Engineer: One arginine on a strand of this target meets both antibody chains, lying against a tryptophan and pairing with glutamates. The target is a Sushi domain of mouse Sushi, von Willebrand factor type A, EGF and pentraxin domain-containing protein 1.

Its sequence is: RHCATFQKPKGVIISPPSCGKQPARPGMTCQLSCRQGYILSGVREVRCATSGKWSAKVQTAVCKD

The starting Fv, numbered sequentially along each chain, is: VH: QVQLVQSGAEVKKPGASVKVSCKASGYTYTDSEVSWVRQAPGQGLEWMGWILFDLGDASYNQKLQGRVTMTTDTSTSTAYMELRSLRSDDTAVYYCARLPLVSRTYEIYWGQGTLVTVSS VL: DIVMTQSPDSLAVSLGERATINCKSSQSYYSYYYYTLTITWYQQKPGQPPKLLIYWASNRASGVPDRFSGSGSGTDFTLTISSLQAEDVAVYYCQSKYGNYETFGQGTKLEIK

Predicted complex (target, then binder):
Amino acid sequence: RHCATFQKPKGVIISPPSCGKQPARPGMTCQLSCRQGYILSGVREVRCATSGKWSAKVQTAVCKD
Amino acid sequence: QVQLVQSGAEVKKPGASVKVSCKASGYTYTDSEVSWVRQAPGQGLEWMGWILFDLGDASYNQKLQGRVTMTTDTSTSTAYMELRSLRSDDTAVYYCARLPLVSRTYEIYWGQGTLVTVSS
Amino acid sequence: DIVMTQSPDSLAVSLGERATINCKSSQSYYSYYYYTLTITWYQQKPGQPPKLLIYWASNRASGVPDRFSGSGSGTDFTLTISSLQAEDVAVYYCQSKYGNYETFGQGTKLEIK
């Protein structure tokens, strides 16, 4: 089972850059961060579970100054 | 404050099973990964598996030959690890470690460890 | 299966000097598209659970002194203590996370020379 695509939250940096752009295989891990000068609030990391669901909601991530 | 409190030490015979609990107290994060790690006396750390606390999805170390099952109880903020068909080389301190996926900082909370002794 | 090999197995360093611990994965990663290798460094003192030092290869965890740093990419990763203190005597472990599987290195014992 594959995890769905998602839109990158505005102002959030995702690594690897391919995260959310294509259906992900189980085990895919996406790391969220902010550019210098901002502090990440919310989700910092998500993994594609074997059920085909992301481990947390990416859209809760926000970069705050 | 998040504290992880594990169940007490156990002495088991070969062939038995053990189930170790790991309870979070205080404010807890529902979106968490819980890892189980063991350490035999005088040895290094061995990853046993991890489980997504809310979803229940788990991944296990294949070297444990399917003898491990991890579960969670969201109503009590407790994670469990059961190891079956115990052997003497399963004697170790068993740790739970919780990584909140939604937090202001990257932190890992560790339980105090549970000694499981397997002897005939 | 990924094997994480640390070097050296043990290390003695004089107070105030630099300590360097290496961690190497058995497999090369071209996985930015499908999987990301994540490296975590832990410190463990006798009778205690491990303590997080470095996450995502190079990020210092909260409360960790700035003399600790992590670096590396691909298959080769390094933990550096820029000026060793007596309280840094411990066993150090690297841990990889790749896909749904995690692996610890064998550990490196750090002592004062």

Analyst: That is the target's Arg47. All structures and binding effects here are a prediction model's presumably reasonable guesses, not measurements.

Engineer: VH Asp57, in CDR-H2, rests against target Ala49 and hydrogen-bonds to Thr50 and Ser51. Does D57G leave the target bound more firmly than the parent, our best design so far?

Analyst: No, less firmly, by prediction, and no reliable pose emerges. Glycine probably leaves that loop's hydroxyls and backbone without a partner.

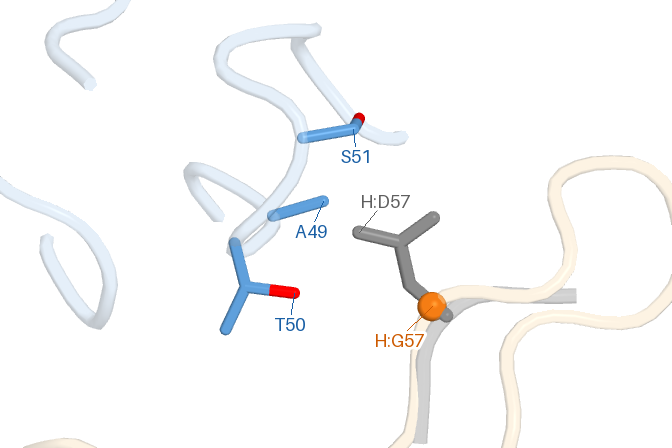
VH D57G overlaid on the parent's pose near target Ala49, Thr50 and Ser51, with the old side chain gray, the new orange and target residues blue. Only one of the repeated predictions is pictured each time, with dashes for its possible hydrogen bonds; the text goes by what most predictions agree on, which may be fewer bonds.

Engineer: VH Thr105, in CDR-H3, grazes target Arg44. Is T105Y worse at binding?

Analyst: No, they're predicted to be comparable. Tyrosine also only grazes Arg44, so its bulk seems unused, although VL Thr36 now leans on target Pro16. The parent stays.

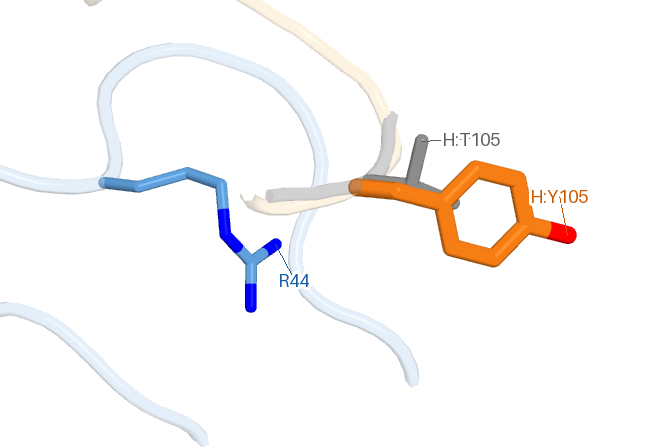
VH T105Y beside target Arg44.

Engineer: VL Tyr101, in CDR-L3, hardly reaches target Arg47. How would you describe the impact of Y101P?

Analyst: Negative, most likely, with an uncertain modelled pose. So faint a contact doesn't explain it; proline may distort the loop.

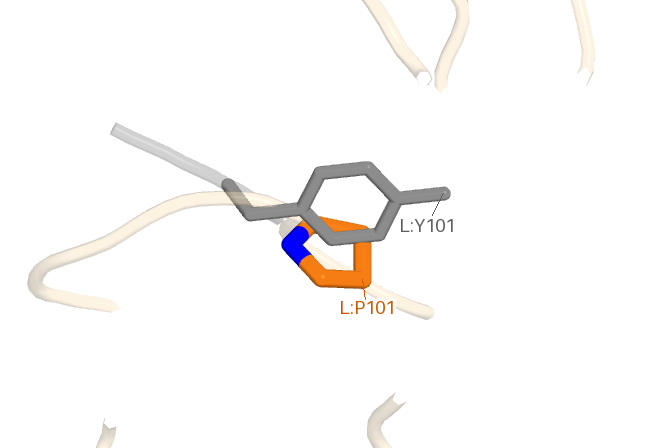
VL Y101P overlaid on the parent's pose, with no target residue close enough to draw.

Engineer: VH Glu33, in CDR-H1, salt-bridges target Arg47 but sits near the like-charged Glu45. Does E33Y hold the target more firmly?

Analyst: No, less firmly in the prediction, and its placement is unclear. Losing the salt bridge presumably outweighs any relief from repulsion.

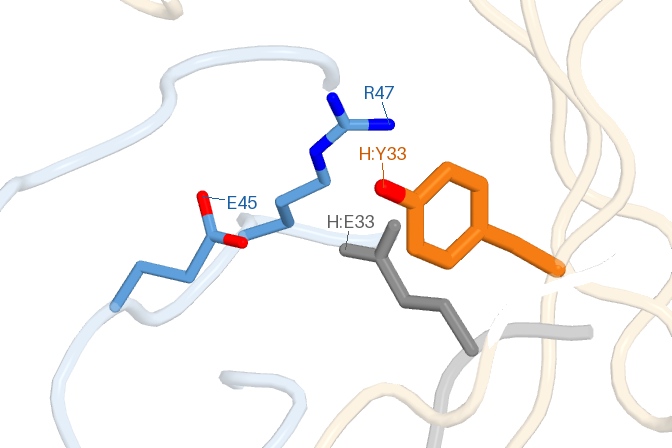
VH E33Y with target Glu45 and Arg47.

Engineer: VH Pro100 and Arg104, in CDR-H3, make no lasting target contact. Is the design with P100A and R104I worse?

Analyst: Yes, predicted worse, with no dependable pose. Contacts offer no explanation. The loop's shape may change, but neither substitution can be singled out.

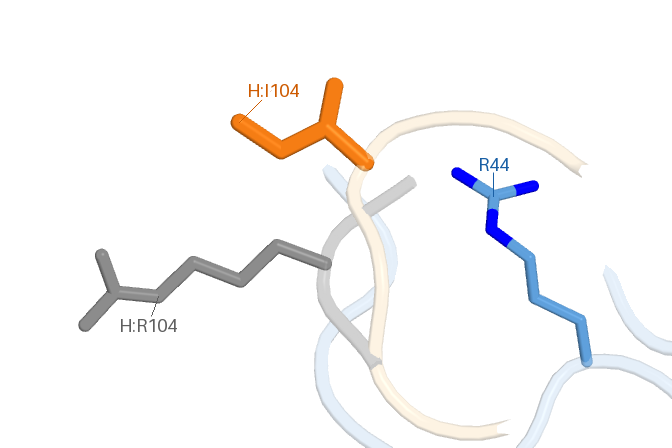
VH R104I near target Arg44.

Engineer: What is the impact of VH D57N with VH Y106S? Asp57 holds the target's Thr50 loop, and Tyr106 lies against target Arg44.

Analyst: Strongly negative, the model suggests, and the pose is unresolved. Asparagine drops the charge and serine drops the ring; either or both could matter.

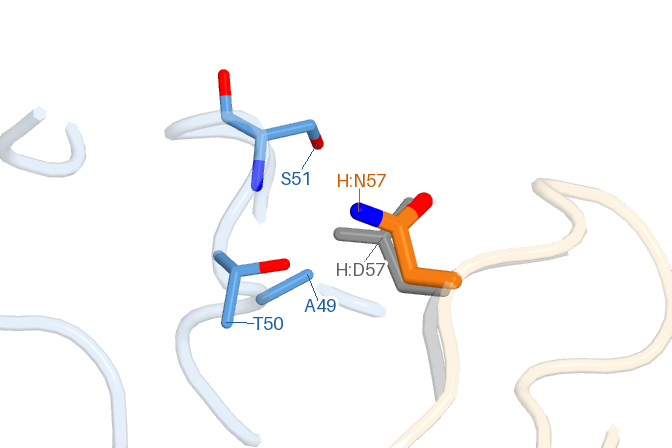
VH D57N overlaid on the parent's pose near target Ala49, Thr50 and Ser51.

Engineer: Does VH Y106Q alone, replacing that ring against Arg44, bind more firmly?

Analyst: No, it's expected to bind less firmly, and lacks a trustworthy pose. An aromatic face probably supports arginine better than a smaller polar side chain does.

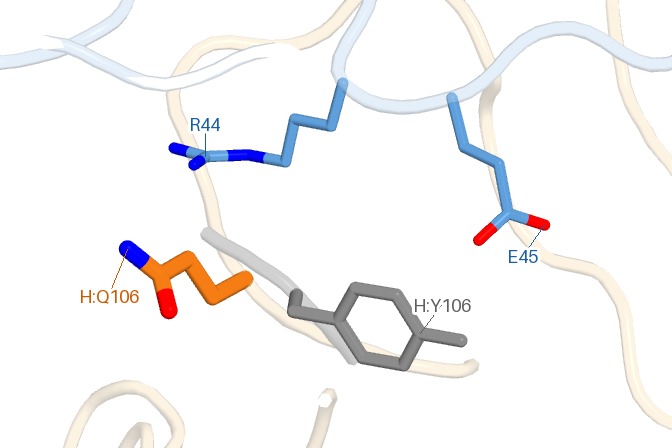
VH Y106Q with target Arg44 and Glu45.

Engineer: VH Leu55, in CDR-H2, nestles against target Lys53. Is L55G worse?

Analyst: Yes, computed to be worse, with its pose in doubt. Glycine can't cover lysine's hydrocarbon stem and may loosen the loop carrying Asp57.

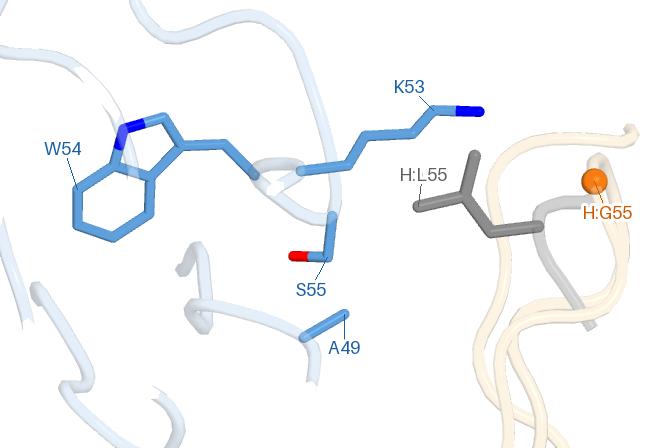
VH L55G with target Ala49, Lys53, Trp54 and Ser55.

Engineer: VH Trp50 lies against target Arg47. VL Lys97 touches that arginine too, despite their like charges, and salt-bridges target Glu45. What do VH W50D and VL K97D do together?

Analyst: The predicted impact is strongly negative, and no convincing pose forms. Acids might seem suited to Arg47, but these remove a ring and could repel Glu45. Their effects can't be separated.

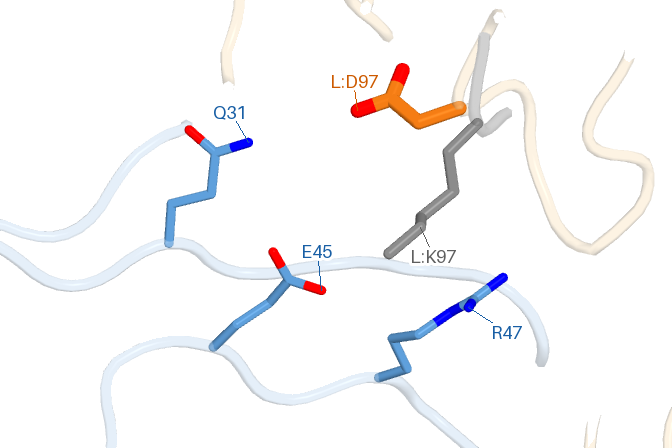
VL K97D overlaid on the parent's pose near target Gln31, Glu45 and Arg47.

Engineer: VL Thr36, in CDR-L1, skims target Pro16, Thr29 and Gln31. Does T36P give a firmer hold?

Analyst: No, a weaker one is predicted, without a settled pose. Those light contacts explain little; the loop may need threonine's particular shape or backbone freedom.

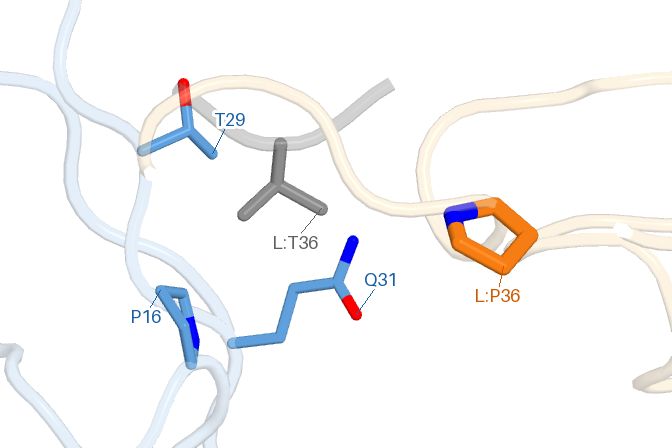
VL T36P overlaid on the parent's pose near target Pro16, Thr29 and Gln31.

Engineer: VL Thr38, also in CDR-L1, just brushes target Gln31. Is T38I worse?

Analyst: No, it's predicted to be better and becomes the parent. Isoleucine sits against target Thr29, plausibly because it keeps threonine's branching while adding nonpolar reach. Elsewhere, VH Ser103 gains a backbone hydrogen bond with target Gly42, and VH Tyr106 hydrogen-bonds to Glu45.

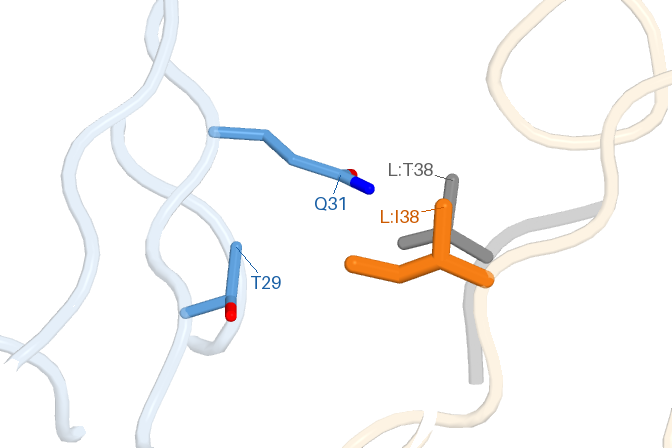
VL T38I with target Thr29 and Gln31.

Engineer: VL Asn100, in CDR-L3, lightly touches target Pro26, Gly27, Cys48 and Thr50. How would you describe the impact of N100L?

Analyst: Positive, most likely, so this design is the new parent. Leucine is modelled against Pro26, Gly27 and Thr50, a patch that apparently prefers hydrocarbon to an amide. VH Asp57 loses its bond to Thr50's backbone but keeps the one to its side chain.

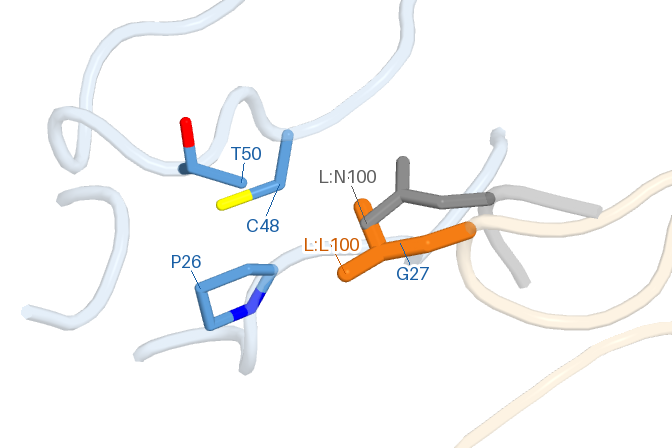
VL N100L with target Pro26, Gly27, Cys48 and Thr50.

Engineer: VH Ser103, in CDR-H3, hydrogen-bonds through its backbone to target Arg44. Does S103A bind more firmly?

Analyst: No, about as firmly, by prediction. Alanine bonds backbone to backbone with target Gly42, suggesting that the hydroxyl is dispensable. Serine is retained.

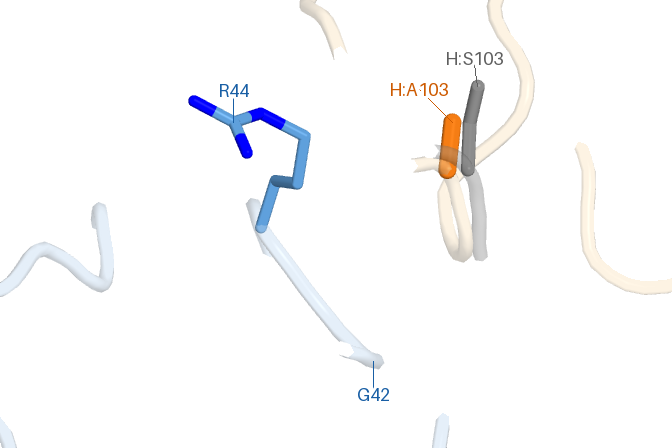
VH S103A with target Gly42 and Arg44.

Engineer: VH Asp57 still holds target Ala49, Thr50 and Ser51, while VL Gly99 skims Gly27 and Arg47. Is VH D57S with VL G99T worse?

Analyst: Yes, predicted far worse, with no credible pose. Serine lacks aspartate's reach and charge, and threonine may crowd CDR-L3, but this design can't apportion the loss.

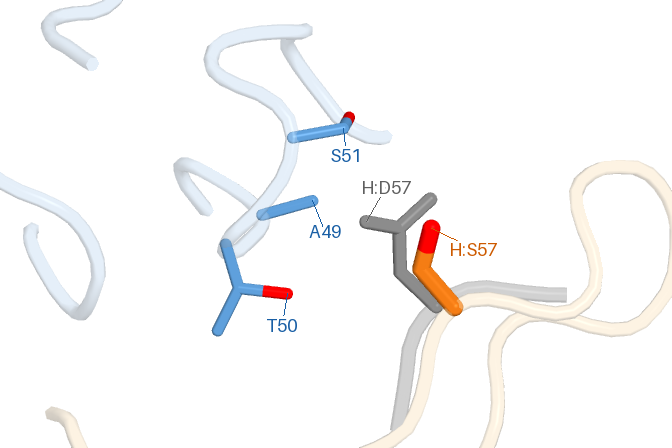
VH D57S overlaid on the parent's pose near target Ala49, Thr50 and Ser51.

Engineer: In this parent, VH Thr105 still only grazes target Arg44. What is the impact of T105Y here?

Analyst: Negligible, most likely. VH Leu52 picks up a modelled contact with target Ala49, but the tyrosine again finds little to engage. Threonine stays.

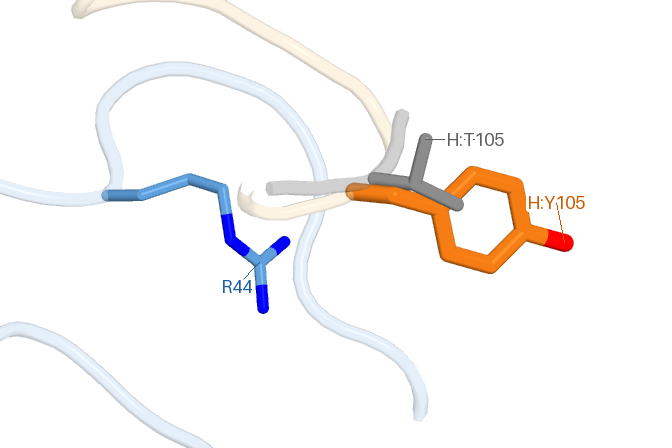
VH T105Y near target Arg44.

Engineer: Does VH D57N with VL T36L bind more firmly? Asp57 bonds to target Thr50 and Ser51, and Thr36 brushes Pro16.

Analyst: No, it's expected to bind far less firmly, and can't be placed reliably. Every design replacing Asp57 fares worse, which points toward the carboxylate, though leucine may contribute here.

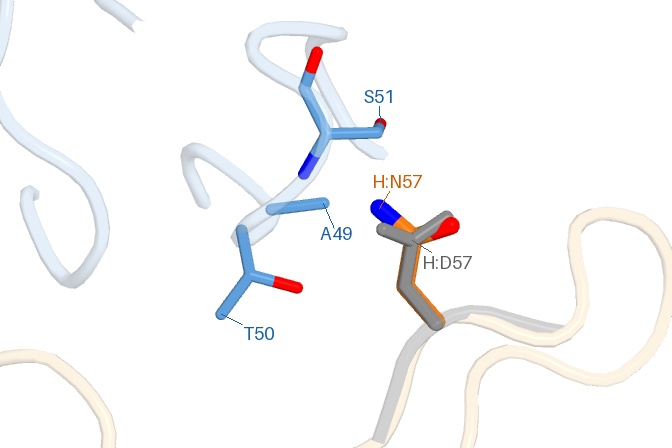
VH D57N overlaid on the parent's pose beside target Ala49, Thr50 and Ser51.

Engineer: VH Leu101 touches target Ser55 and Ala56 and pairs its backbone with Arg44's. VH Arg104 now also bonds to Arg44 through its backbone. Is L101M with R104G worse?

Analyst: No, it's predicted to be better, and both substitutions are kept. Methionine lies against target Glu45 and Val46, pairing backbones with Arg44 and Glu45. Gly104 keeps its bond, and the backbones of VH Pro100 and Val102 also engage Arg44. VH Leu52 gains Ala49, while Leu55 leaves Lys53, Val102 leaves Gly42, and Glu33 no longer sits close to Glu45. Methionine's flexibility and glycine's freedom may let the loop settle around Arg44, but neither earns the credit alone.

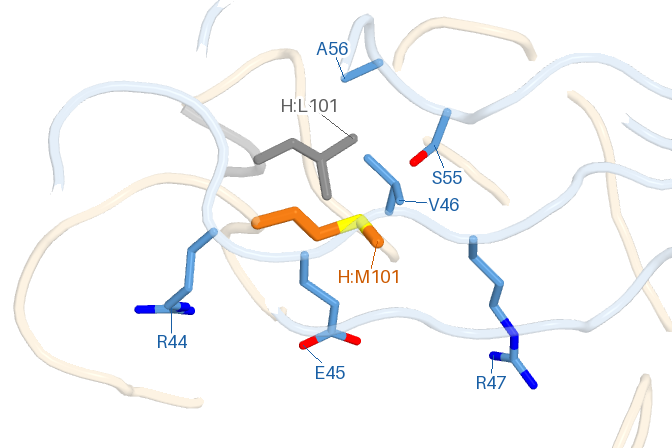
VH L101M with target Arg44, Glu45, Val46, Arg47, Ser55 and Ala56.

Engineer: Which design is best overall?

Analyst: The one carrying VL T38I and N100L with VH L101M and R104G. It is predicted to bind far better than the start, with a confidently modelled interface.

Its sequence is: VH: QVQLVQSGAEVKKPGASVKVSCKASGYTYTDSEVSWVRQAPGQGLEWMGWILFDLGDASYNQKLQGRVTMTTDTSTSTAYMELRSLRSDDTAVYYCARLPMVSGTYEIYWGQGTLVTVSS VL: DIVMTQSPDSLAVSLGERATINCKSSQSYYSYYYYTLIITWYQQKPGQPPKLLIYWASNRASGVPDRFSGSGSGTDFTLTISSLQAEDVAVYYCQSKYGLYETFGQGTKLEIK

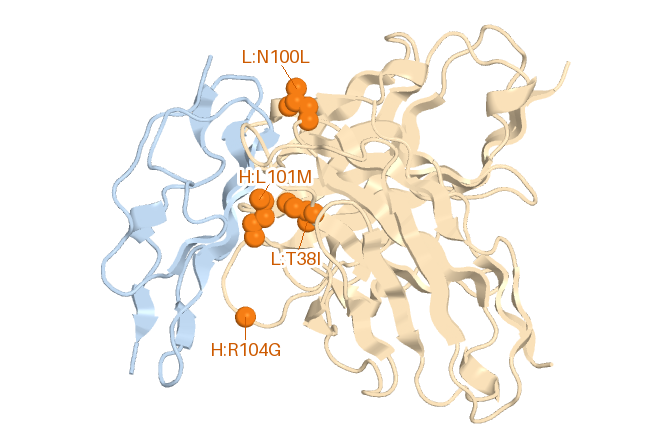
The final complex, target pale blue and binder pale orange, with side chains that differ from the start as orange spheres.

Engineer: So what does this target want from a binder?

Analyst: Around target Arg47, the predictions favor the ring of VH Trp50 and the acids VH Glu33 and VL Glu102, though that last one is never varied. At target Arg44, they favor an aromatic at VH 106 and a CDR-H3 backbone rich in hydrogen bonds, best seen with Met101 and Gly104 together. The target's Thr50 and Ser51 loop appears to need aspartate at VH 57. Nonpolar side chains suit VL 38, against target Thr29, and VL 100, against Pro26 and Gly27.

Alanine at VH 103 and tyrosine at VH 105 make little predicted difference. The predictions disfavor losing the acids at VH 33 and 57, shrinking VH Leu55 or Tyr106, putting aspartates at VH 50 and VL 97 together, and introducing proline at VL 36 or 101.